The target is a heme NO-binding domain-containing protein from Campylobacterales, and the sequence shown may be only one domain of it. Proteins of this family sense nitric oxide through a bound heme. The binder is a nanobody, a single antibody domain that contacts its target mainly through three loops, CDR1, CDR2 and CDR3. Both the structures and the binding effects described here were computed, not measured at the bench.

Target sequence: MRGVIFTELFELIEDKFGFEMLDDIIVAAALPNDGAYAATGSYPFPELLSIVQQLHLHTQLPIETLLEVFGEYLFSRLLAHHPQFGDTDQLLDFLENVETYIHIEVKKLYPDAELPQFKIVSKDAQRFTFYYVCSKQLHHLAKGLITGASKHFHEPVEIAMTPQEDKSVLFVVTLA
Starting nanobody: EVQLVESGGGLVQAGGSLRLSCVASGIITDPGVMAWYRQPPGNERDWVATILDDQTFYADSVKGRFTVSRDNAKNTLYLQMNSLEPEDTATYYCWDPKRRIWGQGTLVTVSS

Co-folded model of the target and the binder:
Amino acid sequence: MRGVIFTELFELIEDKFGFEMLDDIIVAAALPNDGAYAATGSYPFPELLSIVQQLHLHTQLPIETLLEVFGEYLFSRLLAHHPQFGDTDQLLDFLENVETYIHIEVKKLYPDAELPQFKIVSKDAQRFTFYYVCSKQLHHLAKGLITGASKHFHEPVEIAMTPQEDKSVLFVVTLA
Amino acid sequence: EVQLVESGGGLVQAGGSLRLSCVASGIITDPGVMAWYRQPPGNERDWVATILDDQTFYADSVKGRFTVSRDNAKNTLYLQMNSLEPEDTATYYCWDPKRRIWGQGTLVTVSS
């Protein structure tokens, strides 16, 4: 994973939970680099998981909740660094095209990972349906990213996620 | 220096509603994370709901029935509980994860 995702997660923790919480999590996660991430570096995915697990243990908030919070935060940060993501006029059109942008940004942030696949089922003016295929159970992060996009476009949504027997997740994104 | 005080608990019949409040003493000037937990008699404390900025999250057991909200001007966290069931009987606590502060709790009893 690119070091920028770790530095963004640390900024989120500091902003929302405070300096003492961040320090406690870095100590408790027992990271090989003692939390010294460079934004341009590449680091193992399990280290991100360790930080999130320590945040869960210290805040007592569910991991799914923390991933959704992080996804929304991360979208606002990605948009600030990549203004071209805002060139689309409407949320569901953006989401339909997002496979290319998400894959590009995940390759930058996550160079050695298998990328999630978005298998589009249907799209109309009010609803976008797709299967999310990811072995790392990042569908709550993906929901957070979609929520962040929804706020950027000022188009409120309801997002339904239904786990499938093949470990994919069916997403139904409906304009509210 | 900051204290959390819950109120609004009581006895209610199944299908009824209650609104819990959690008032923070002292000045809380930044948007924060706040949560509701509950402890059923003889059991561990369970997560119920979280509010962070404008985002809300719910345990599956309460989704659609409970609503968490906040009035920042009054430093007050709310839990609107509708369609109450006997399984909702518990002491309800508010939790400030940033400051790691629990409230004293307010008892909710739902009769069948």
């Amino acid at each position: 994973m690119r070091g920028v995702i770790f530095t963004e997660l640390f900024e989120l923790i500091e902003d929302k939970f405070g300096f003492e919480m961040l320090d406690d999590i870095i100590v408790a996660a027992a990271l090989p680099n003692d939390g010294a991430y460079a934004a341009t570096g590449s680091y193992p995915f399990p280290e991100l998981l360790s930080i999130v697990q320590q945040l869960h243990l210290h805040t007592q908030l569910p991991i799914e909740t923390l991933l959704e919070v992080f996804g929304e935060y991360l979208f606002s940060r990605l948009l600030a660094h990549h203004p071209q993501f805002g060139d689309t006029d409407q949320l569901l059109d953006f989401l339909e095209n997002v496979e290319t942008y998400i894959h590009i940004e995940v390759k930058k942030l996550y160079p050695d990972a298998e990328l999630p696949q978005f298998k589009i089922v249907s799209k109309d003016a009010q609803r976008f349906t797709f299967y999310y295929v990811c072995s790392k159970q990042l569908h709550h992060l993906a929901k957070g990213l979609i929520t962040g996009a929804s706020k950027h476009f000022h188009e409120p949504v309801e997002i339904a996620m239904t786990p499938q027997e093949d470990k994919s997740v069916l997403f139904v994104v409906t304009l509210a | 220096e900051v204290q959390l005080v819950e109120s609004g608990g009581g006895l209610v019949q199944a299908g009824g509603s209650l609104r819990l409040s959690c008032v923070a003493s002292g000045i809380i000037t930044d948007p924060g994370v706040m949560a509701w937990y509950r402890q059923p008699p003889g059991n561990e404390r369970d997560w119920v709901a979280t509010i962070l900025d404008d985002q809300t999250f719910y345990a599956d057991s309460v989704k659609g029935r409970f609503t968490v909200s906040r009035d920042n001007a009054k430093n007050t966290l709310y839990l609107q509980m509708n369609s109450l069931e006997p399984e909702d009987t518990a002491t309800y606590y508010c939790w400030d994860p940033k400051r790691r502060i629990w409230g004293q709790g307010t008892l909710v009893t739902v009769s069948s």

Residues are numbered sequentially along each chain as shown, so the nanobody numbers do not follow an antibody scheme.

The site on the target is mostly helical. Lys16, Phe17, Met21 and Asp24 line one part of it, Thr65, Glu68, Val69 and Glu72 another, with His58, Thr59, Lys143 and Lys151 also on helices. Gly18, Gln60, Leu61 and Pro62 come from loops. The surface therefore mixes greasy patches with charges of both signs.

In the starting model, binder CDR1 placed Val33 against target Phe17. In CDR2, binder Leu52 lay on target Lys16 and Val69, Asp53 formed a salt bridge with Lys16, Asp54 formed one with Lys151 while sitting near the like-charged Glu72, Gln55 hydrogen-bonded to Glu72, and Phe57 covered Thr65, Glu68 and Val69. In CDR3, binder Pro97 and Lys98 met target Phe17, and Arg100 paired with Asp24. Framework residues Tyr37 and Trp47 reached target Gln60 and Pro62.

Each round below tried one or more mutations on the template, meaning the best design so far. A variant replaced the template only if it was predicted to bind better.

Round 1: D53E

When introduced into this binder, D53E was predicted to impair binding to the target. The template stayed as it was. In CDR2, the binder's Asp53 had formed a salt bridge with target Lys16. Glu53 kept that bridge, but its side chain, longer by one carbon, also came close to target Asp15. Repulsion between these two negative charges may explain the loss.

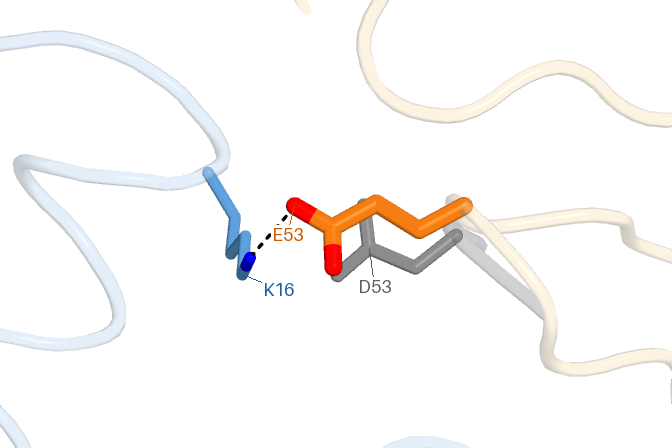
D53E in binder CDR2, with the old side chain in gray, the new one in orange and target Lys16 in blue. Throughout, dashed lines are the polar contacts of just the one model drawn; a bond that most other predictions lack is treated as absent in the text.

Round 2: D54I

It would seem that D54I left predicted affinity for the target lower, so the template was kept. Binder Asp54, also in CDR2, had paired with target Lys151 despite lying near the negative Glu72. The model gave no dependable placement for Ile54. An uncharged isoleucine cannot form a salt bridge with Lys151, which probably mattered more than any relief from Glu72.

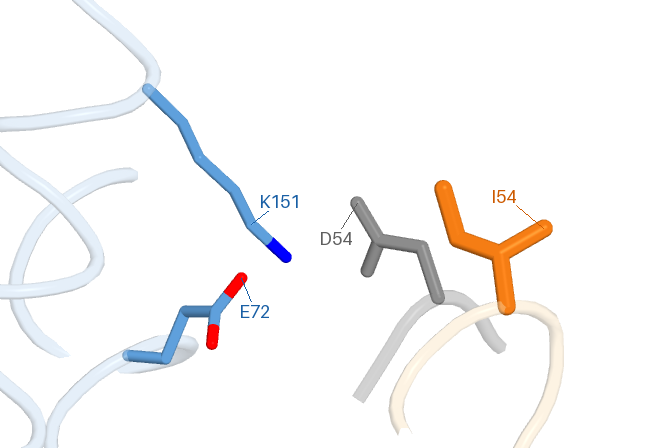
D54I in binder CDR2, shown with target Glu72 and Lys151.

Round 3: F57E

Swapped into the template, the F57E change was predicted to impair binding to the target severely, and it was not adopted. Phe57, towards the end of binder CDR2, had rested on target Thr65, Glu68 and Val69. No reliable position emerged for Glu57. The likely problem is a negative charge introduced beside target Glu68, in place of a ring that had covered Val69.

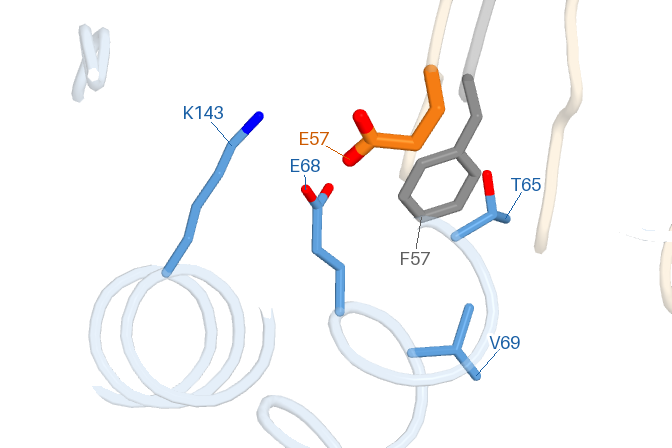
F57E in binder CDR2, shown with target Thr65, Glu68, Val69 and Lys143.

Round 4: K98Y

When introduced into this binder, K98Y was predicted to impair binding to the target by a wide margin. The template did not change. Lys98 in binder CDR3 had lain against target Phe17. Tyrosine might have been expected to suit an aromatic neighbor, yet the model could not place Tyr98 with confidence. The contacts do not explain why the loss was so large.

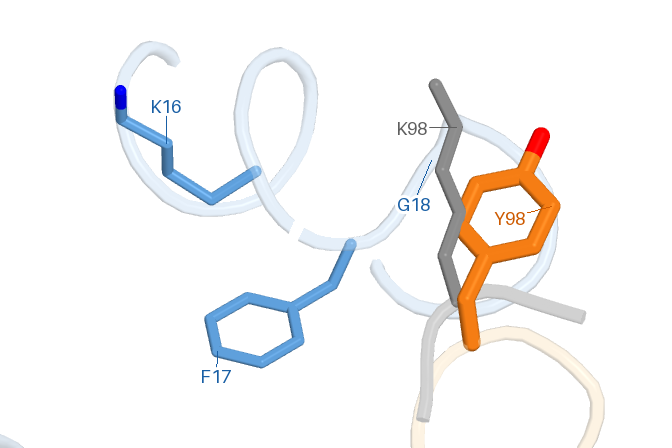
K98Y in binder CDR3, shown with target Lys16, Phe17 and Gly18.

Round 5: V33T

It would seem that V33T left predicted affinity for the target lower, and the template was retained. Val33 in binder CDR1 had packed on target Phe17. Thr33 made only faint contact with Lys16, Phe17 and Leu61 of the target. The two side chains are similar in size, so the likely cause is polarity: a hydroxyl is a poorer partner for Phe17 than a methyl group.

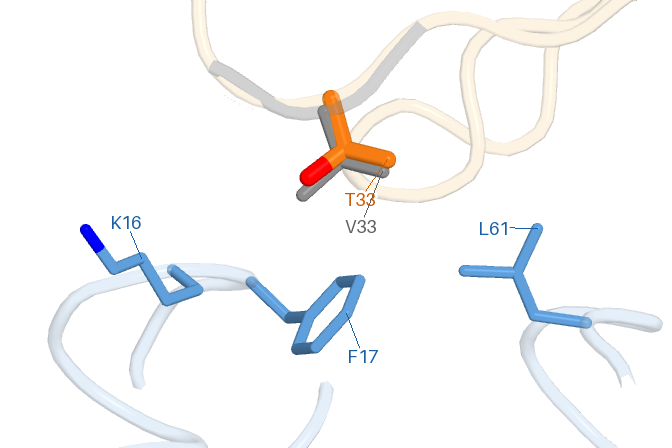
V33T in binder CDR1, shown with target Lys16, Phe17 and Leu61.

Round 6: T50Y

Swapped into the template, the T50Y change was predicted to impair binding to the target severely. It was not carried forward. Thr50, at the start of binder CDR2, had only grazed target Leu61. Tyr50 could not be placed reliably. A plausible reading is that there was too little room here for a side chain as large as tyrosine.

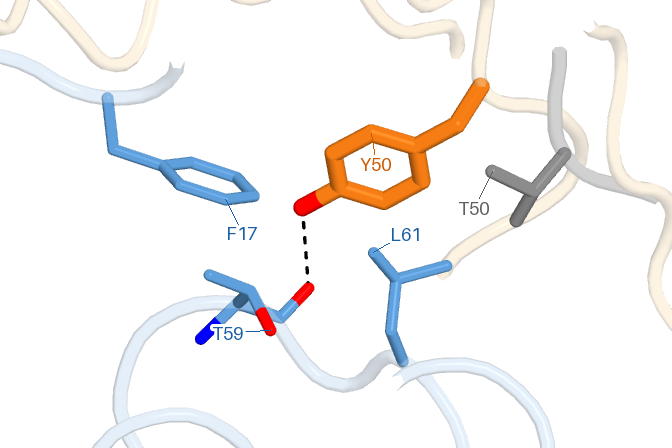
T50Y in binder CDR2, shown with target Phe17, Thr59 and Leu61.

Round 7: D53L + D54S + K98T

When introduced into this binder, D53L + D54S + K98T was predicted to impair binding to the target greatly, leaving the template in place. The first two mutations removed the CDR2 aspartates that had paired with target Lys16 and Lys151. The third replaced the CDR3 lysine lying on target Phe17. None of the new side chains had a trustworthy position. Losing two salt bridges probably hurt, but the combination cannot show how much each mutation contributed.

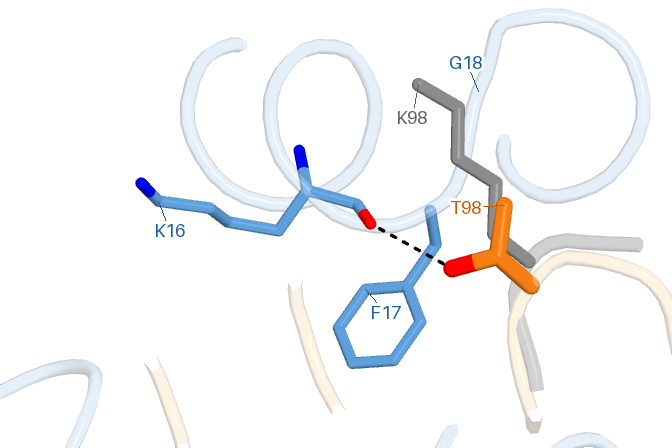
K98T in binder CDR3, shown with target Lys16, Phe17 and Gly18.

Round 8: P31L

It would seem that P31L left predicted affinity for the target higher, and the variant became the new template. Residue 31 lies in binder CDR1. Neither the original proline nor the new leucine held a lasting contact with the target, so direct contacts do not account for the gain. An effect on the shape of the loop is possible, since proline restricts the backbone, but nothing in the contacts confirms it.

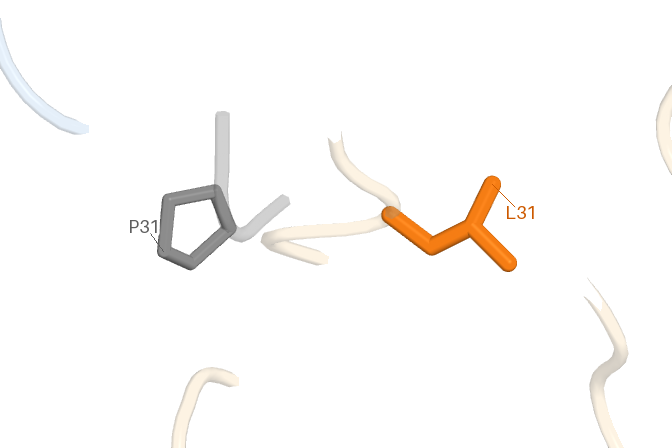
P31L in binder CDR1, with the old binder laid onto the new pose and no target residue close enough to be drawn.

Round 9: V33I + D53E + K98W

Swapped into the template, the V33I + D53E + K98W change was predicted to impair binding to the target severely. The template, now carrying Leu31, was kept. In the template, binder Val33 and Lys98 both lay on target Phe17, and Asp53 paired with target Lys16. All three replacements lacked a confident placement. D53E had already lowered the prediction alone on the earlier template, but the share owed to each mutation here remains unknown.

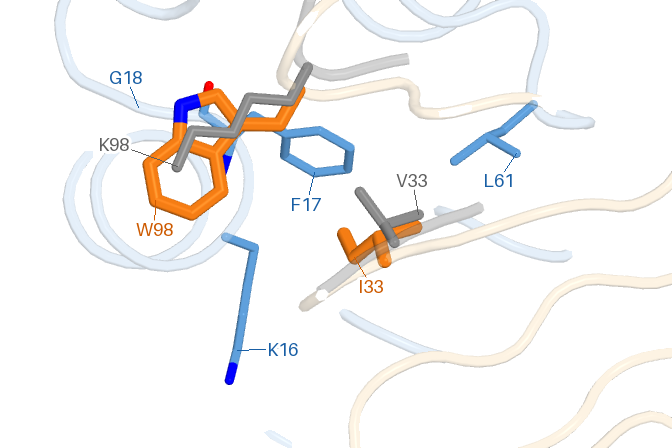
K98W in binder CDR3 and V33I in CDR1, shown with target Lys16, Phe17, Gly18 and Leu61.

Round 10: F57Y

When introduced into this binder, F57Y was predicted to impair binding to the target, and the template was unchanged. Tyr57 in binder CDR2 covered the same target residues as Phe57 had: Thr65, Glu68 and Val69. The two side chains differ only by a hydroxyl group. The contacts do not reveal what that group cost.

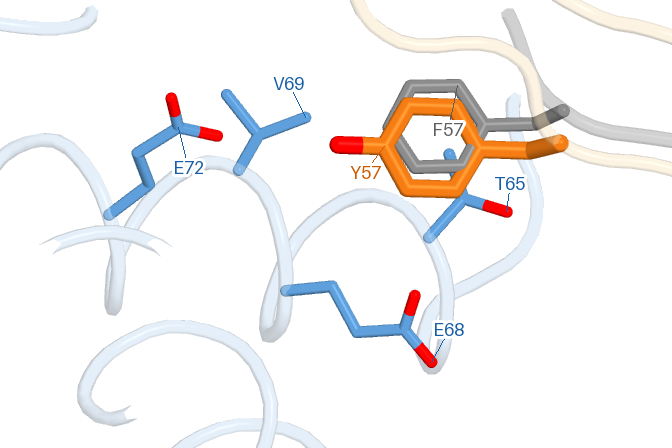
F57Y in binder CDR2, shown with target Thr65, Glu68, Val69 and Glu72.

Round 11: V33Y

It would seem that V33Y left predicted affinity for the target much lower, so the template stood. Tyr33 in binder CDR1 still packed on target Phe17, but the whole binder shifted. Binder Tyr37 lost its hydrogen bond to the backbone of target Gln60, Trp47 left Pro62, and Leu52 left Val69. In return, binder Phe57 met target Leu61 and Pro62, and Lys98 hydrogen-bonded to the backbone of Asp15. The larger side chain probably forced the shift, and the new contacts did not make up for the old ones.

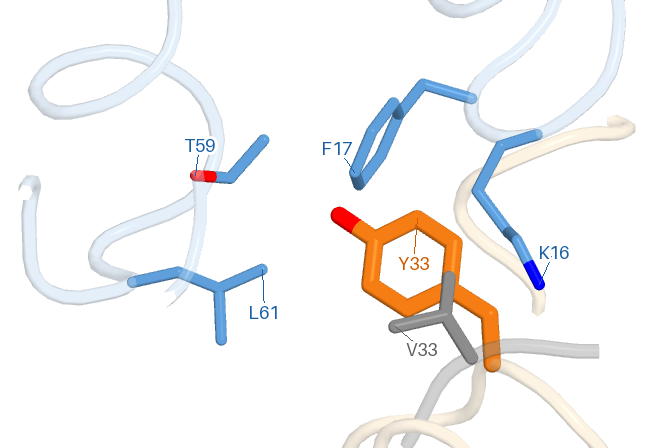
V33Y in binder CDR1, shown with target Lys16, Phe17, Thr59 and Leu61.

Round 12: P97N

Swapped into the template, the P97N change was predicted to impair binding to the target severely, and it was set aside. Pro97 in binder CDR3 had touched target Phe17, Thr59 and Leu61. Asn97 had no dependable position. A likely reason is polarity, because an amide side chain is a poor match for the greasy Phe17 and Leu61.

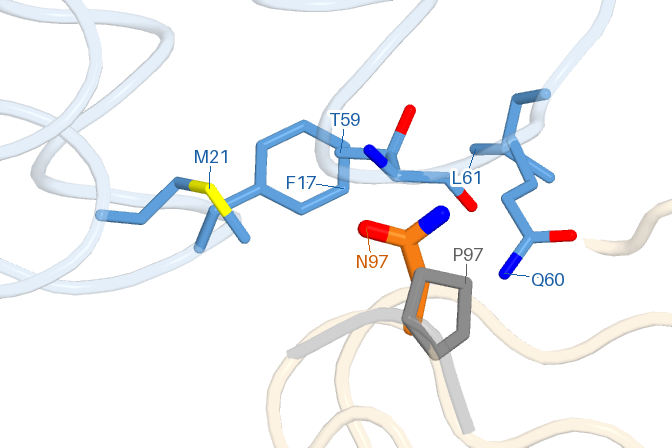
P97N in binder CDR3, laid onto the earlier design's pose and shown with target Phe17, Met21, Thr59, Gln60 and Leu61.

Round 13: F57L + P97E + R100N

When introduced into this binder, F57L + P97E + R100N was predicted to impair binding to the target greatly. The template remained. Leu57 in CDR2 moved to target Pro62, away from Thr65, Glu68 and Val69. In CDR3, Glu97 only brushed target Lys16, Phe17 and Met21, and Asn100 lost the salt bridge that Arg100 had made with Asp24. The pose shifted, costing binder Tyr37, Trp47 and Gln55 their contacts with target Gln60, Pro62 and Glu72, although Gln55 now packed on Thr65 and Leu52 on Phe17. Binder Asp30 also came near the like-charged Asp15. The losses cannot be divided among the three mutations.

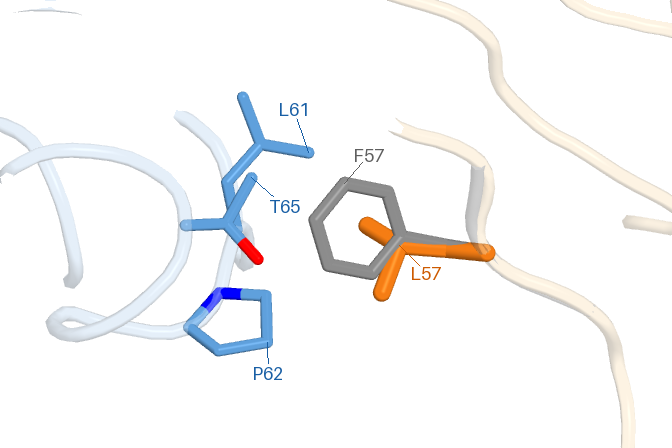
F57L in binder CDR2, with the old binder laid onto the new pose and target Leu61, Pro62 and Thr65 shown.

Round 14: R100K

It would seem that R100K left predicted affinity for the target about where it was, and the template was not replaced. Arg100 in binder CDR3 had packed on target Met21 and formed a salt bridge with Asp24. Lys100 touched Met21, Asp24 and His58 only lightly, without a clear salt bridge. Keeping a positive charge near Asp24 may have been enough to hold the prediction level.

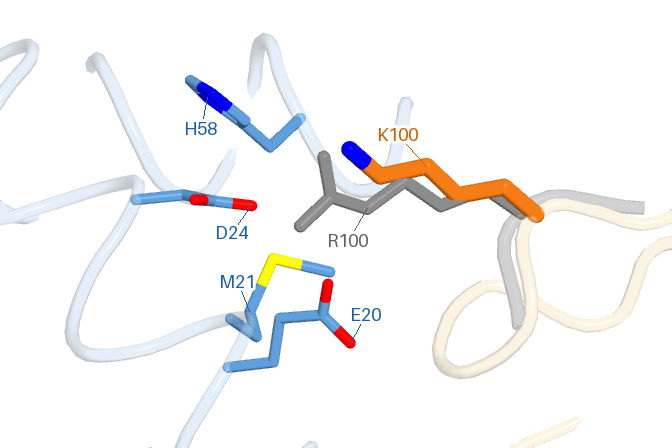
R100K in binder CDR3, shown with target Glu20, Met21, Asp24 and His58.

Round 15: V33I + L52V + F57H

Swapped into the template, the V33I + L52V + F57H change was predicted to boost binding to the target, and it became the new template. In CDR1, Ile33 reached target Lys16 as well as Phe17. In CDR2, Val52 kept its contact with target Val69 but lost the one with Lys16. His57 stayed on Thr65 and Glu68, gave up Val69, and gained a hydrogen bond to Glu68. That polar link is a plausible source of the gain, though this round alone cannot separate the three mutations.

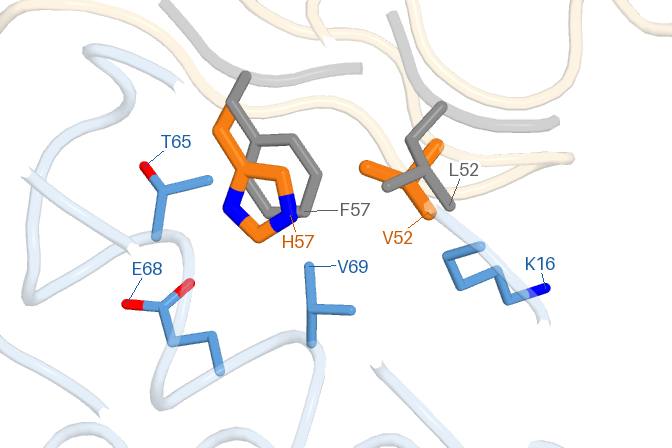
F57H and L52V in binder CDR2, shown with target Lys16, Thr65, Glu68 and Val69.

Round 16: I33V

When introduced into this binder, I33V was predicted to improve binding to the target, so it was carried forward. It restored the original valine in CDR1 while leaving Val52 and His57 in place. Val33 packed on target Lys16 and Phe17, just as Ile33 had. Nearby in CDR2, binder Asp53 now packed on target Lys16, and Gln55 on Val69 and Glu72. The smaller side chain may have let these neighbors settle closer. The result also suggests that isoleucine was not what had helped in the round before.

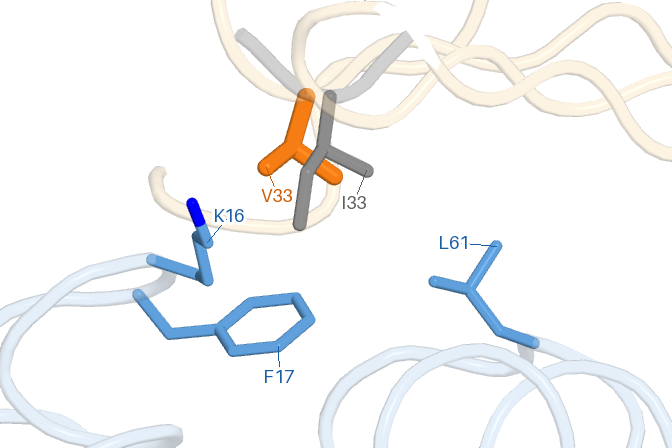
I33V in binder CDR1, shown with target Lys16, Phe17 and Leu61.

Round 17: D54K + Q55Y + P97I

It would seem that D54K + Q55Y + P97I left predicted affinity for the target lower, and the template was kept. Lys54 in CDR2 formed a salt bridge with target Glu72, replacing the pairing of Asp54 with Lys151. Tyr55 spread over Thr65, Glu68 and Val69 and hydrogen-bonded to Glu72. In CDR3, Ile97 moved from Thr59 and Leu61 to Phe17. The pose shifted, and the framework contacts of binder Tyr37 with target Gln60 and of Trp47 with Pro62 were lost, as was Thr50's contact with Thr65. Disruption of that framework anchor may have outweighed the new contacts, but no single mutation can be blamed.

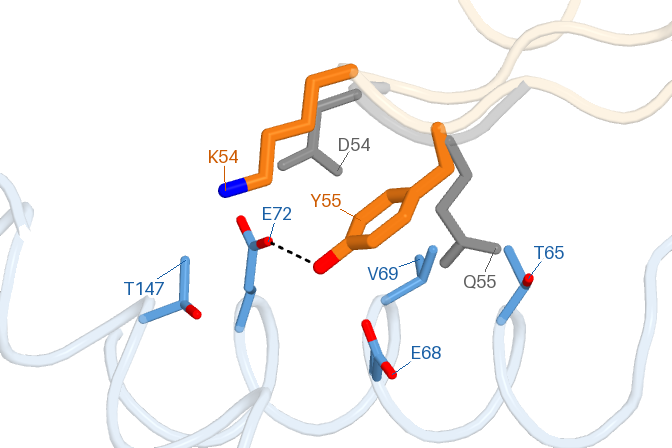
Q55Y and D54K in binder CDR2, with the old binder laid onto the new pose and target Thr65, Glu68, Val69, Glu72 and Thr147 shown.

What this target wants from a binder

The best design overall was the template left by I33V. It differs from the starting nanobody by P31L, L52V and F57H, and its predicted binding was far better than the start's.

Final nanobody: EVQLVESGGGLVQAGGSLRLSCVASGIITDLGVMAWYRQPPGNERDWVATIVDDQTHYADSVKGRFTVSRDNAKNTLYLQMNSLEPEDTATYYCWDPKRRIWGQGTLVTVSS

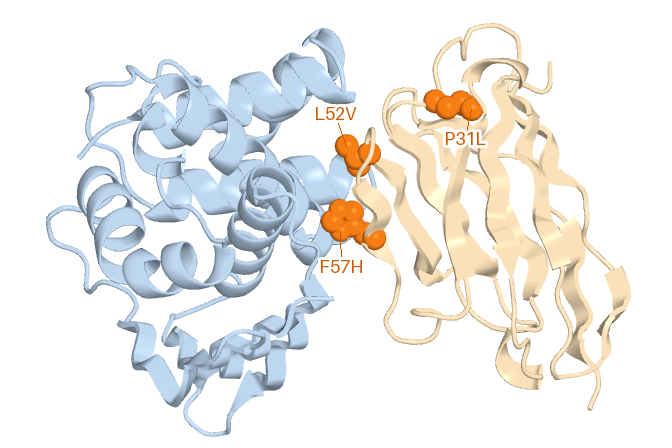
The whole final complex, with the target in pale blue, the binder in pale orange and the side chains that differ from the start as orange spheres.

The predictions favor a compact, greasy side chain at binder position 33, facing target Phe17 and Lys16. Valine did better than threonine, tyrosine or, in the later template, isoleucine. At position 57, which faces target Thr65, Glu68 and Val69, they favor histidine, which can hydrogen-bond to Glu68. Its benefit was seen only together with L52V, so the credit is shared. Glutamate there is best avoided, and tyrosine was also worse than phenylalanine.

Aspartate is favored at positions 53 and 54, where it pairs with target Lys16 and Lys151. Lengthening residue 53 to glutamate or making residue 54 greasy lowered the prediction. Position 50 appears to want something small, since tyrosine was very unfavorable. In CDR3, proline is favored at 97 over asparagine and lysine at 98 over tyrosine, while position 100 tolerated either arginine or lysine near target Asp24. Leucine at position 31 helped for reasons the contacts do not show.

Binder Tyr37, Trp47 and Trp95 were never mutated, so their own preferences are unknown. Still, each variant whose pose visibly shifted lost the contacts of Tyr37 and Trp47 with target Gln60 and Pro62, and each was predicted to bind worse. The predictions therefore favor changes that leave that anchor undisturbed, and caution against judging a mutation only by the new contacts it gains.